The target was a DUF551 domain-containing protein from Snodgrassella.

Target sequence: MNNFLNWYSVEKDGAPKEISVSLVKIKHIHIDENCIPLKVGIDWYYPELGVWDCYNSDNNCCVTHYLPLSEIPVPE

Starting antibody Fv, with heavy (HC) and light (LC) chains each numbered sequentially: VH: QVQLVQSGAEVKKPGASVKVSCKASGYTFTNGNLHWVRQAPGQRPEWMGWINPADGVAKYSQKFQDRVNLTRDTSASTVFMELINLRFEDTAIYYCIRLFAGLPWGQGTLVTVSS VL: EIVLTQSPLSLPVTLGQPASISCRSSQDLRLGPRSVRLNWFQQRPGQSPRRLIYKVSNRASGVPDRFSGSGSGTDFTLRISRVEAEDIGVYYCMQLTYLPFTFGQGTRLEIK

Co-folded model of the target and the binder:
Amino acid sequence: MNNFLNWYSVEKDGAPKEISVSLVKIKHIHIDENCIPLKVGIDWYYPELGVWDCYNSDNNCCVTHYLPLSEIPVPE
Amino acid sequence: QVQLVQSGAEVKKPGASVKVSCKASGYTFTNGNLHWVRQAPGQRPEWMGWINPADGVAKYSQKFQDRVNLTRDTSASTVFMELINLRFEDTAIYYCIRLFAGLPWGQGTLVTVSS
Amino acid sequence: EIVLTQSPLSLPVTLGQPASISCRSSQDLRLGPRSVRLNWFQQRPGQSPRRLIYKVSNRASGVPDRFSGSGSGTDFTLRISRVEAEDIGVYYCMQLTYLPFTFGQGTRLEIK
């Protein structure tokens, strides 16, 4: 059993089913000569709206993977 | 160039149905939901629902959920809005849009319901 | 369902002067830590609406900086610092925080 939580893939696993906050892997939608590599951030997902709060097409981003913070073990 | 191009105007009788298409181009079709909004003459716009083009999951306004069906054809980069049991008050311009993006709305499709 | 009430519904303005449009929500649009999603759209005569402001105060790409948005959980304002002839049209606020998404009645801006 590995000690790392598995990241969910938006494409393969679907977006979160509940309002939640996750670590997110971010890909820029708009590619040019200054293409920014993939980034990690923190974002909320709103299932009723079908949108990530910050990292969406308004900011030329999409979320490719996520790791819900609720699934991260917290020290005592 | 990013565009949402809709099918042409329709004239329908009460009780019929209409299916409006919206073809997306200039961006990855599966990146973000497509929403449908209608605007009757002289009235505020009214949100009808959205569809996720990646998996075909849709959400509907409760007002329309018994009469509207949203579908997509990923090979054609196209979404469809079907509205059944048309009434006179369904006369409106129907727009496809990407609400959470800076894209222009579709050009609109006038649906006229008359006897 | 959340009702958005715009004021005024008709707004005649002299070219070069400021304009201000109010949008009041029947419910607080704040939802925990999530962003308040109140957008402003412009609909020029004979055209589809276009987005001016998203998430209360963020200007959409290509929108002149004379447009600004502000507000809180129930009271929101769109400001145009200097009205130009191209600004003629109807302005709508829209909330995208709670389903179903809803629009205000619109404010018709005219030059005069």
């Amino acid at each position: 059993m590995n000690n790392f939580l598995n990241w969910y893939s938006v494409e393969k696993d679907g977006a979160p089913k509940e309002i939640s906050v996750s670590l997110v892997k971010i890909k820029h939608i708009h590619i040019d000569e200054n293409c920014i590599p993939l980034k990690v951030g923190i974002d909320w997902y709103y299932p009723e709206l079908g949108v990530w709060d910050c990292y969406n097409s308004d900011n030329n981003c999409c979320v490719t993977h996520y790791l819900p913070l609720s699934e991260i073990p917290v020290p005592e | 160039q990013v565009q949402l191009v809709q099918s042409g105007a329709e004239v329908k009788k009460p009780g019929a149905s209409v299916k409006v298409s919206c073809k997306a181009s200039g961006y990855t079709f599966t990146n973000g939901n497509l929403h449908w909004v209608r605007q009757a003459p002289g009235q505020r716009p009214e949100w009808m629902g959205w569809i996720n083009p990646a998996d075909g999951v849709a959400k509907y306004s409760q007002k329309f959920q018994d009469r509207v069906n949203l579908t997509r054809d990923t090979s054609a980069s196209t979404v469809f809005m079907e509205l059944i049991n048309l009434r006179f008050e369904d006369t409106a311009i129907y727009y496809c849009i990407r609400l959470f993006a800076g894209l222009p709305w579709g050009q609109g499709t006038l649906v006229t319901v008359s006897s | 369902e959340i009702v958005l009430t715009q004021s005024p519904l008709s707004l005649p303005v002299t070219l070069g002067q400021p304009a201000s449009i109010s949008c009041r929500s029947s419910q607080d649009l704040r939802l925990g830590p999530r962003s308040v999603r109140l957008n402003w759209f412009q609909q020029r005569p004979g055209q589809s609406p276009r987005r001016l402001i998203y998430k209360v105060s963020n200007r959409a790409s290509g929108v002149p900086d004379r447009f600004s948005g502000s507000g809180s959980g129930t009271d929101f304002t769109l400001r145009i610092s200097r009205v130009e002839a191209e600004d003629i049209g109807v302005y709508y606020c829209m909330q995208l925080t709670y389903l179903p998404f809803t629009f205000g009645q619109g404010t018709r801006l005219e030059i005069k």

All structures and effects described here came from computation, not experiment.

## Step 1: LC 37

LC p.Arg37Tyr altered CDR-L1 in a starting design that had no reliable docking position. The change boosted predicted binding and became the baseline. Tyr37 lay against target Tyr46, Leu49 and Val51 and hydrogen-bonded to target Asp53. Its ring and hydroxyl probably suited this hydrophobic patch with an acidic edge.

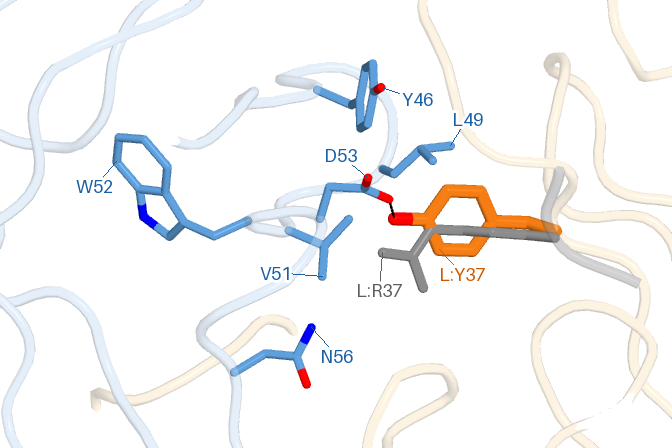
LC p.Arg37Tyr near target Tyr46, Leu49, Val51 and Asp53, with the old side chain gray, the new one orange and target residues blue. The close-ups each come from a single predicted structure, whose polar contacts are dashed; the text counts only contacts that most of the models share.

## Step 2: HC 32 and 100

In HC p.Gly32Asp/p.Phe100Tyr, the CDR-H1 glycine had lacked stable contacts, while the CDR-H3 phenylalanine had rested on target Leu49 and Val51. Predicted affinity increased, and both mutations were kept. Asp32 hydrogen-bonded to target Ser57, and Tyr100 packed against target Val51 and Asp58. HC Asn33 and LC Leu96 also engaged target Leu49. Added polar complementarity may have helped, though neither mutation was tested alone.

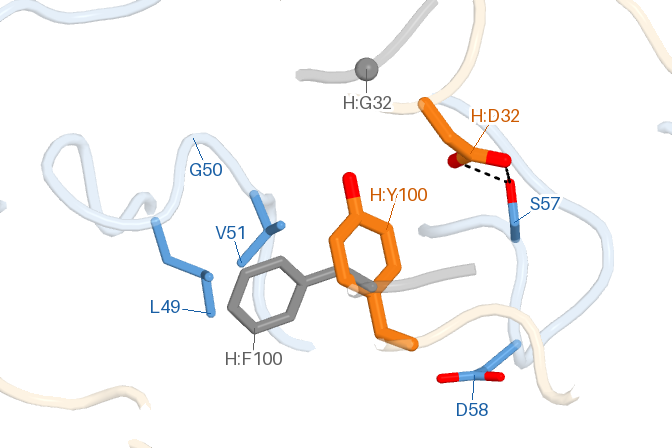
HC p.Gly32Asp/p.Phe100Tyr with target Leu49, Val51, Ser57 and Asp58.

## Step 3: HC 32, LC 35, 37 and 101

HC p.Asp32Phe came with LC p.Ser35Ile/p.Tyr37Leu/p.Phe101Met. Asp32 had bonded to target Ser57, and Ser35 and Tyr37 to target Asp53, while both aromatics had contacted target Leu49. The mutations severely compromised predicted affinity and were dropped. No credible pose remained, plausibly because hydrophobic side chains could not replace those hydrogen bonds.

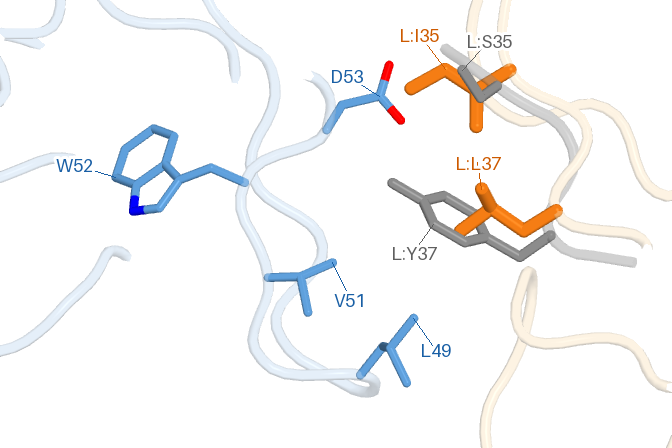
LC p.Ser35Ile/p.Tyr37Leu overlaid on the baseline pose, with target Leu49, Val51 and Asp53.

## Step 4: HC 33 and 102, LC 96 and 97

HC p.Asn33Val/p.Gly102Pro was paired with LC p.Leu96Ser/p.Thr97Ser. Asn33 had bonded to the target backbone at Leu49 and Gly50, and Gly102 had made no lasting contact. In CDR-L3, Leu96 had touched target Leu49, and Thr97's backbone had bonded to target Tyr46.

Grafting these onto the baseline improved its predicted grip, and all four stayed. Val33 settled on target Gly50 and Pro102 on target Ser57. The serines only grazed target Leu49, but HC Tyr100 and LC Leu31 now packed against it, while LC Arg34 eased off target Trp44. Closer packing or a stiffer CDR-H3 could explain the collective gain.

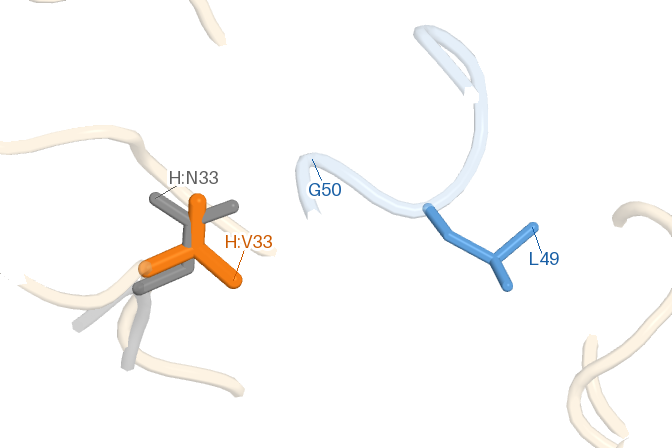
HC p.Asn33Val beside target Leu49 and Gly50.

## Step 5: HC 30

HC p.Thr30Ile replaced a CDR-H1 residue with no consistent target partner. The modelled grip neither tightened nor loosened, so the baseline stood. Ile30 reached target Glu11, but a hydrocarbon probably gained little against an acidic residue.

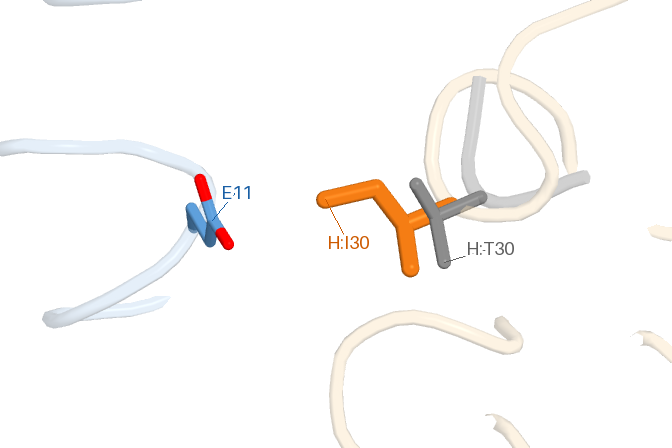
HC p.Thr30Ile beside target Glu11.

## Step 6: HC 50, LC 31, 97 and 101

HC p.Trp50Phe accompanied LC p.Leu31Phe/p.Ser97Gly/p.Phe101Thr. Trp50, in CDR-H2, had covered target Glu48 through Gly50 and bonded to the Glu48 backbone. All three LC residues had met target Leu49, Ser97 only lightly, and Leu31 had also touched target Tyr46.

The binder was predicted to hold the target about as firmly, and the set was not adopted. Phe50 kept only target Leu49, Phe31 met target Ile19 and Tyr46, and Thr101 disengaged. New bonds from HC Lys59 and LC Arg34 to the target may have offset the losses, which included LC Lys55's salt bridge to target Asp53.

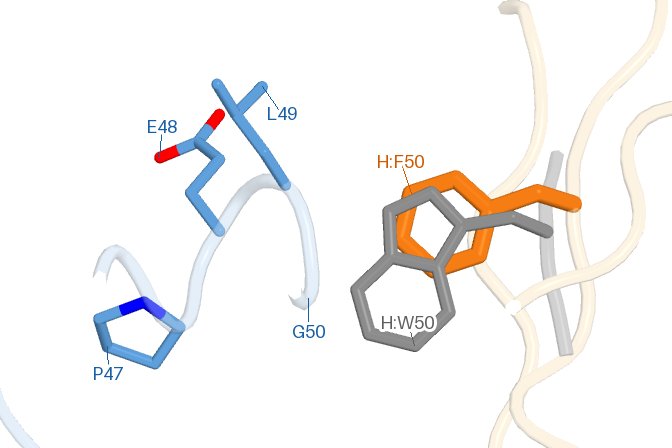
HC p.Trp50Phe with target Pro47 through Gly50.

## Step 7: HC 101, LC 37

HC p.Ala101Val with LC p.Tyr37Asn changed an alanine whose backbone had bonded to target Asp58 and the tyrosine spanning target Tyr46, Leu49, Val51 and Asp53. The pair greatly impaired predicted binding and was discarded. Both replacements merely brushed the target, and HC Tyr100 left target Leu49. Asparagine was probably too small to replace the ring, though valine may have contributed.

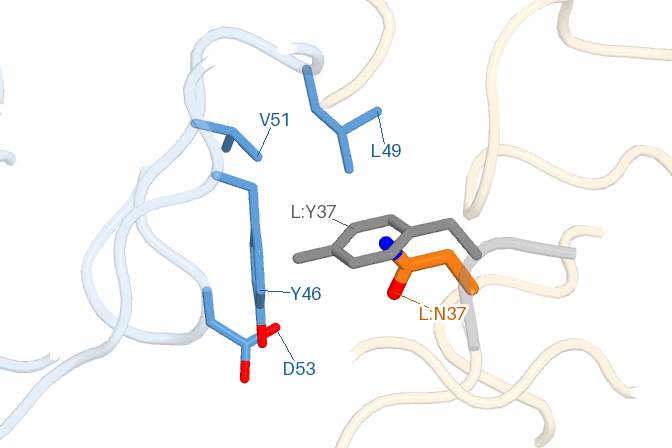
LC p.Tyr37Asn with target Tyr46, Leu49, Val51 and Asp53.

## Step 8: HC 31, LC 33, 35 and 37

HC p.Asn31Phe joined LC p.Pro33Tyr/p.Ser35Phe/p.Tyr37His. Asn31 had touched target Cys62 and Pro33 target Trp44, while Ser35 and Tyr37 had bonded to target Asp53.

Predicted affinity decreased sharply, and none was kept. Phe31 stayed on target Cys62 and Tyr33 moved to target Tyr46, but His37 lost contact. Phe35 pressed on target Asp53, which also lost its salt bridge to LC Lys55. Stripping that carboxylate of partners likely outweighed new HC contacts elsewhere.

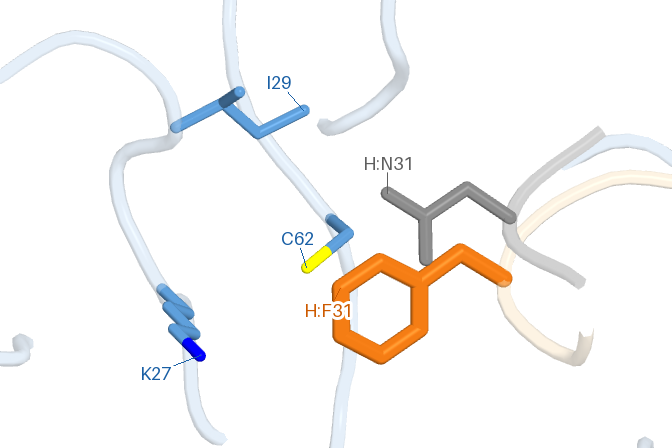
HC p.Asn31Phe with target Lys27, Ile29 and Cys62.

## Step 9: LC 98

LC p.Tyr98Phe removed a hydroxyl from a CDR-L3 residue without persistent target contacts. The mutation spared predicted affinity and was not retained. Phe98 also stayed clear, suggesting that the hydroxyl mattered little.

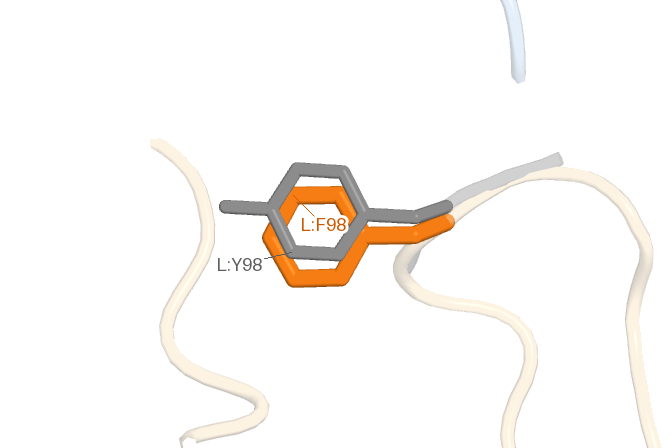
LC p.Tyr98Phe, with no target residue near enough to show.

## Step 10: LC 33 and 37

LC p.Pro33Leu/p.Tyr37Ser replaced the proline on target Trp44 and the tyrosine between the hydrophobic patch and target Asp53. The predicted grip loosened greatly, and the baseline was kept. Neither new residue held contact, and HC Tyr100 slipped off target Leu49. Serine's hydroxyl presumably lacked tyrosine's reach, and a new salt bridge from HC Lys59 to target Glu48 did not compensate.

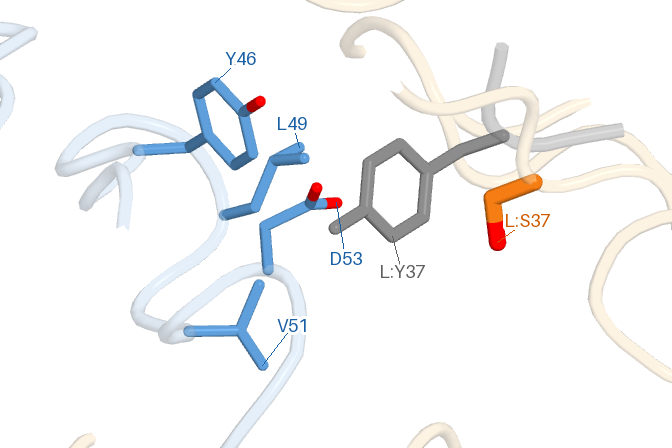
LC p.Tyr37Ser with target Tyr46, Leu49, Val51 and Asp53.

## Step 11: HC 101

HC p.Ala101Ser revisited the CDR-H3 backbone bond to target Asp58. The computed grip was essentially unchanged, as was the baseline. Ser101 only skimmed target Ser57 and Asp58, so the bond appeared dispensable, making LC Tyr37's loss the likelier culprit in step 7.

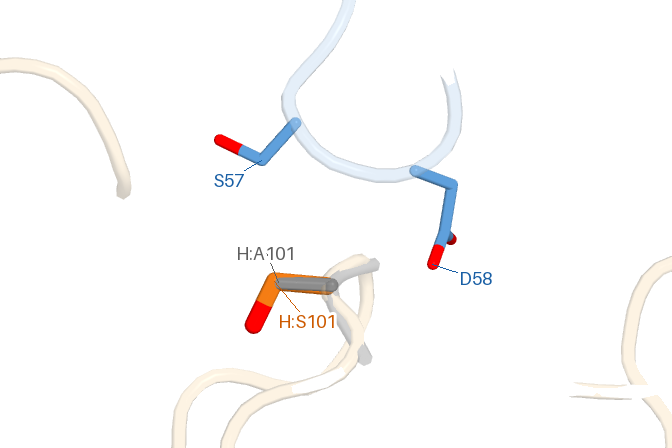
HC p.Ala101Ser beside target Ser57 and Asp58.

## Step 12: HC 55

HC p.Asp55Ser removed a CDR-H2 charge that had no steady partner on the target. The binder held on about as firmly in the prediction, and Asp55 stayed. Serine found no partner either, consistent with a position outside the interface.

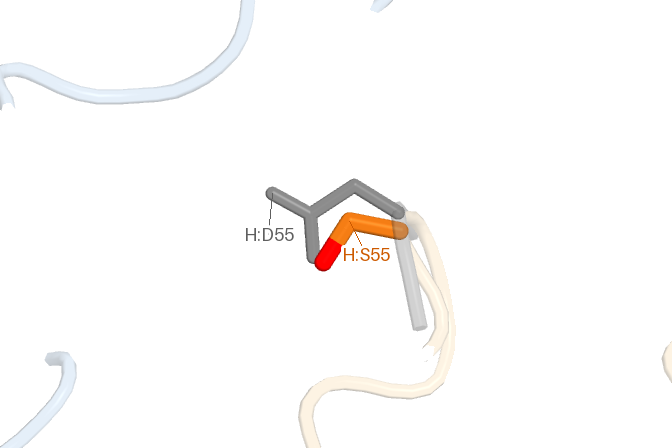
HC p.Asp55Ser, with no target residue in range.

## Step 13: LC 33 and 96

LC p.Pro33Arg/p.Ser96Leu changed the proline against target Trp44 and a serine just touching target Leu49. The pair did not appreciably alter predicted binding and was set aside. Arg33 still packed against the tryptophan, Leu96 remained marginal, and HC Tyr100 gained a bond to the target Leu49 backbone. Both sites seemed tolerant.

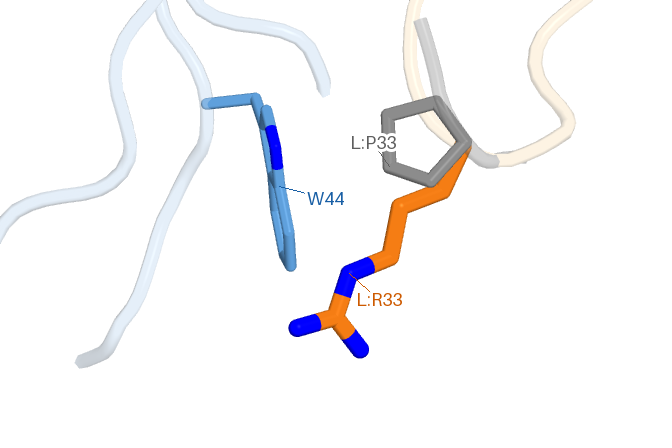
LC p.Pro33Arg beside target Trp44.

## Step 14: LC 101

LC p.Phe101Tyr added a hydroxyl to the CDR-L3 ring resting on target Leu49. Predicted affinity decreased, and phenylalanine stayed. Tyr101 made only glancing contact with target Glu48 and Leu49, although LC Ser35 gained target Tyr46. Since the smaller threonine had been tolerated among other mutations, the hydroxyl may have crowded this spot.

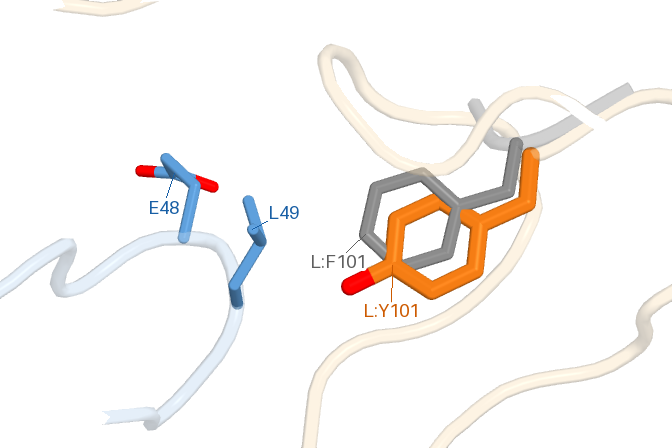
LC p.Phe101Tyr beside target Glu48 and Leu49.

## Step 15: HC 33, 100 and 101, LC 60

HC p.Val33His/p.Tyr100Phe/p.Ala101Ser came with LC p.Ala60Ser, at a noncontacting CDR-L2 site. Val33 had touched target Gly50 and Tyr100 target Leu49 and Val51, while the backbones of Tyr100 and Ala101 had bonded to target Asp58.

The mutations left predicted affinity roughly intact and were not carried forward. His33 and Phe100 preserved the packing, but the Asp58 bonds disappeared, as did HC Asp32's bond to target Ser57. A salt bridge from HC Lys59 to target Glu48 may have helped compensate.

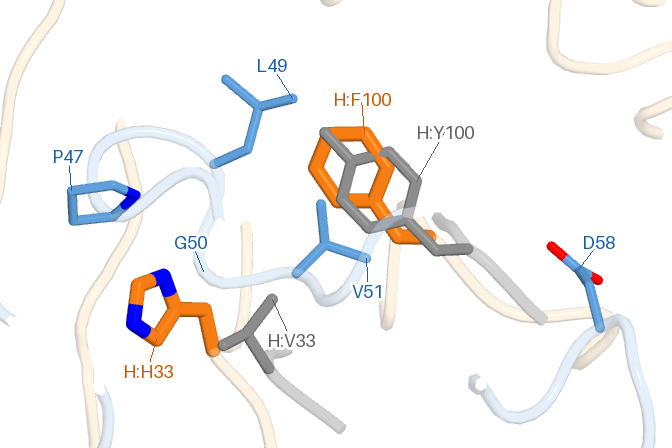
HC p.Val33His/p.Tyr100Phe with target Leu49, Gly50, Val51 and Asp58.

## Step 16: HC 100, LC 34, 55 and 101

HC p.Tyr100Arg was combined with LC p.Arg34Tyr/p.Lys55Arg/p.Phe101Pro. Tyr100 and Phe101 had both packed against target Leu49, Arg34 had grazed target Trp44, and Lys55 had paired with target Asp53. The set drastically loosened the predicted grip and was rejected. No convincing pose emerged. Losing both rings around the leucine was a plausible cause, though no mutation was isolated.

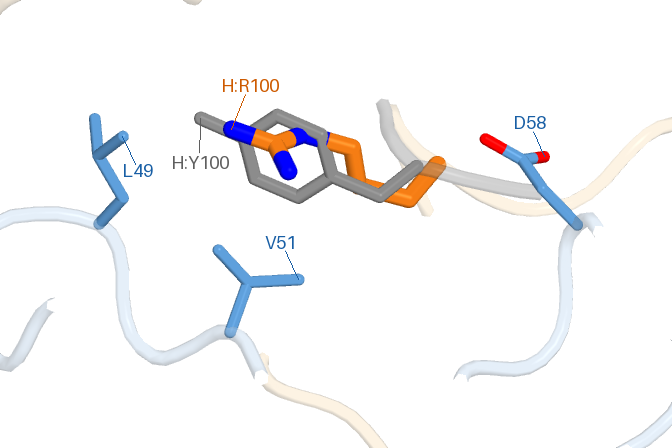
HC p.Tyr100Arg with target Leu49, Val51 and Asp58.

## Step 17: HC 54

HC p.Ala54Asn changed a CDR-H2 residue without regular target contact. The modelled grip was about the same, and alanine stayed. Asn54 bonded to the target backbone at Val10 and Glu11, so the contacts alone did not explain the absence of a gain.

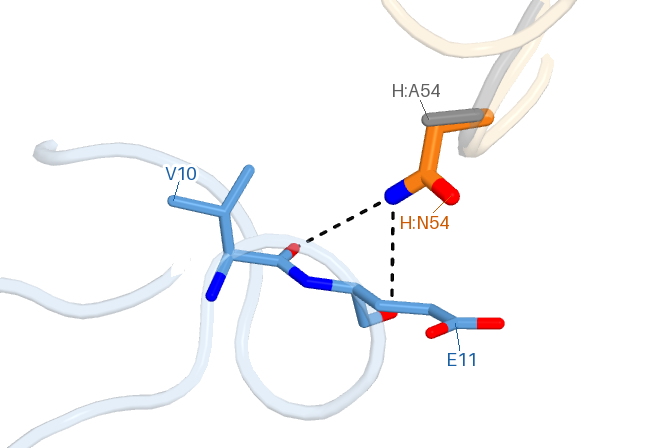
HC p.Ala54Asn beside target Val10 and Glu11.

## What the predictions favored

The best design carried the mutations from steps 1, 2 and 4. It was predicted to bind far better than the start, with moderate confidence in its interface.

Final sequence: VH: QVQLVQSGAEVKKPGASVKVSCKASGYTFTNDVLHWVRQAPGQRPEWMGWINPADGVAKYSQKFQDRVNLTRDTSASTVFMELINLRFEDTAIYYCIRLYAPLPWGQGTLVTVSS VL: EIVLTQSPLSLPVTLGQPASISCRSSQDLRLGPRSVYLNWFQQRPGQSPRRLIYKVSNRASGVPDRFSGSGSGTDFTLRISRVEAEDIGVYYCMQSSYLPFTFGQGTRLEIK

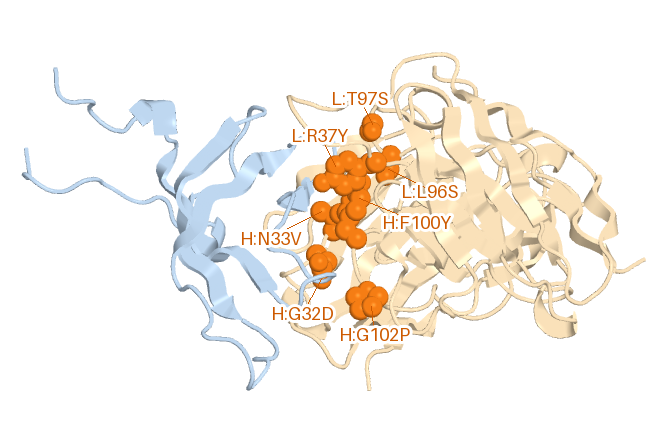
The whole complex, with the target pale blue, the binder pale orange and side chains differing from the start as orange spheres.

The predictions favored enclosing target Tyr46, Leu49 and Val51 with aromatic and aliphatic side chains. LC Tyr37 had the strongest case: it helped alone, and every combination replacing it fared far worse. Around it, the models favored tyrosine or phenylalanine at HC 100 and phenylalanine over tyrosine at LC 101, supported by HC Trp50, HC Val33 and LC Leu31.

The polar rim called for hydrogen-bonding or basic partners. LC Ser35, Tyr37 and Lys55 served target Asp53, while LC framework Arg51 and the CDR-H3 backbone served target Asp58. HC Asp32 and Pro102 met target Ser57.

Extra contacts near target Glu11 brought no predicted gain. The changes to avoid were shrinking LC Tyr37 and, on evidence from combinations, replacing target Asp53's partners with hydrophobic residues or removing several rings around target Leu49 at once.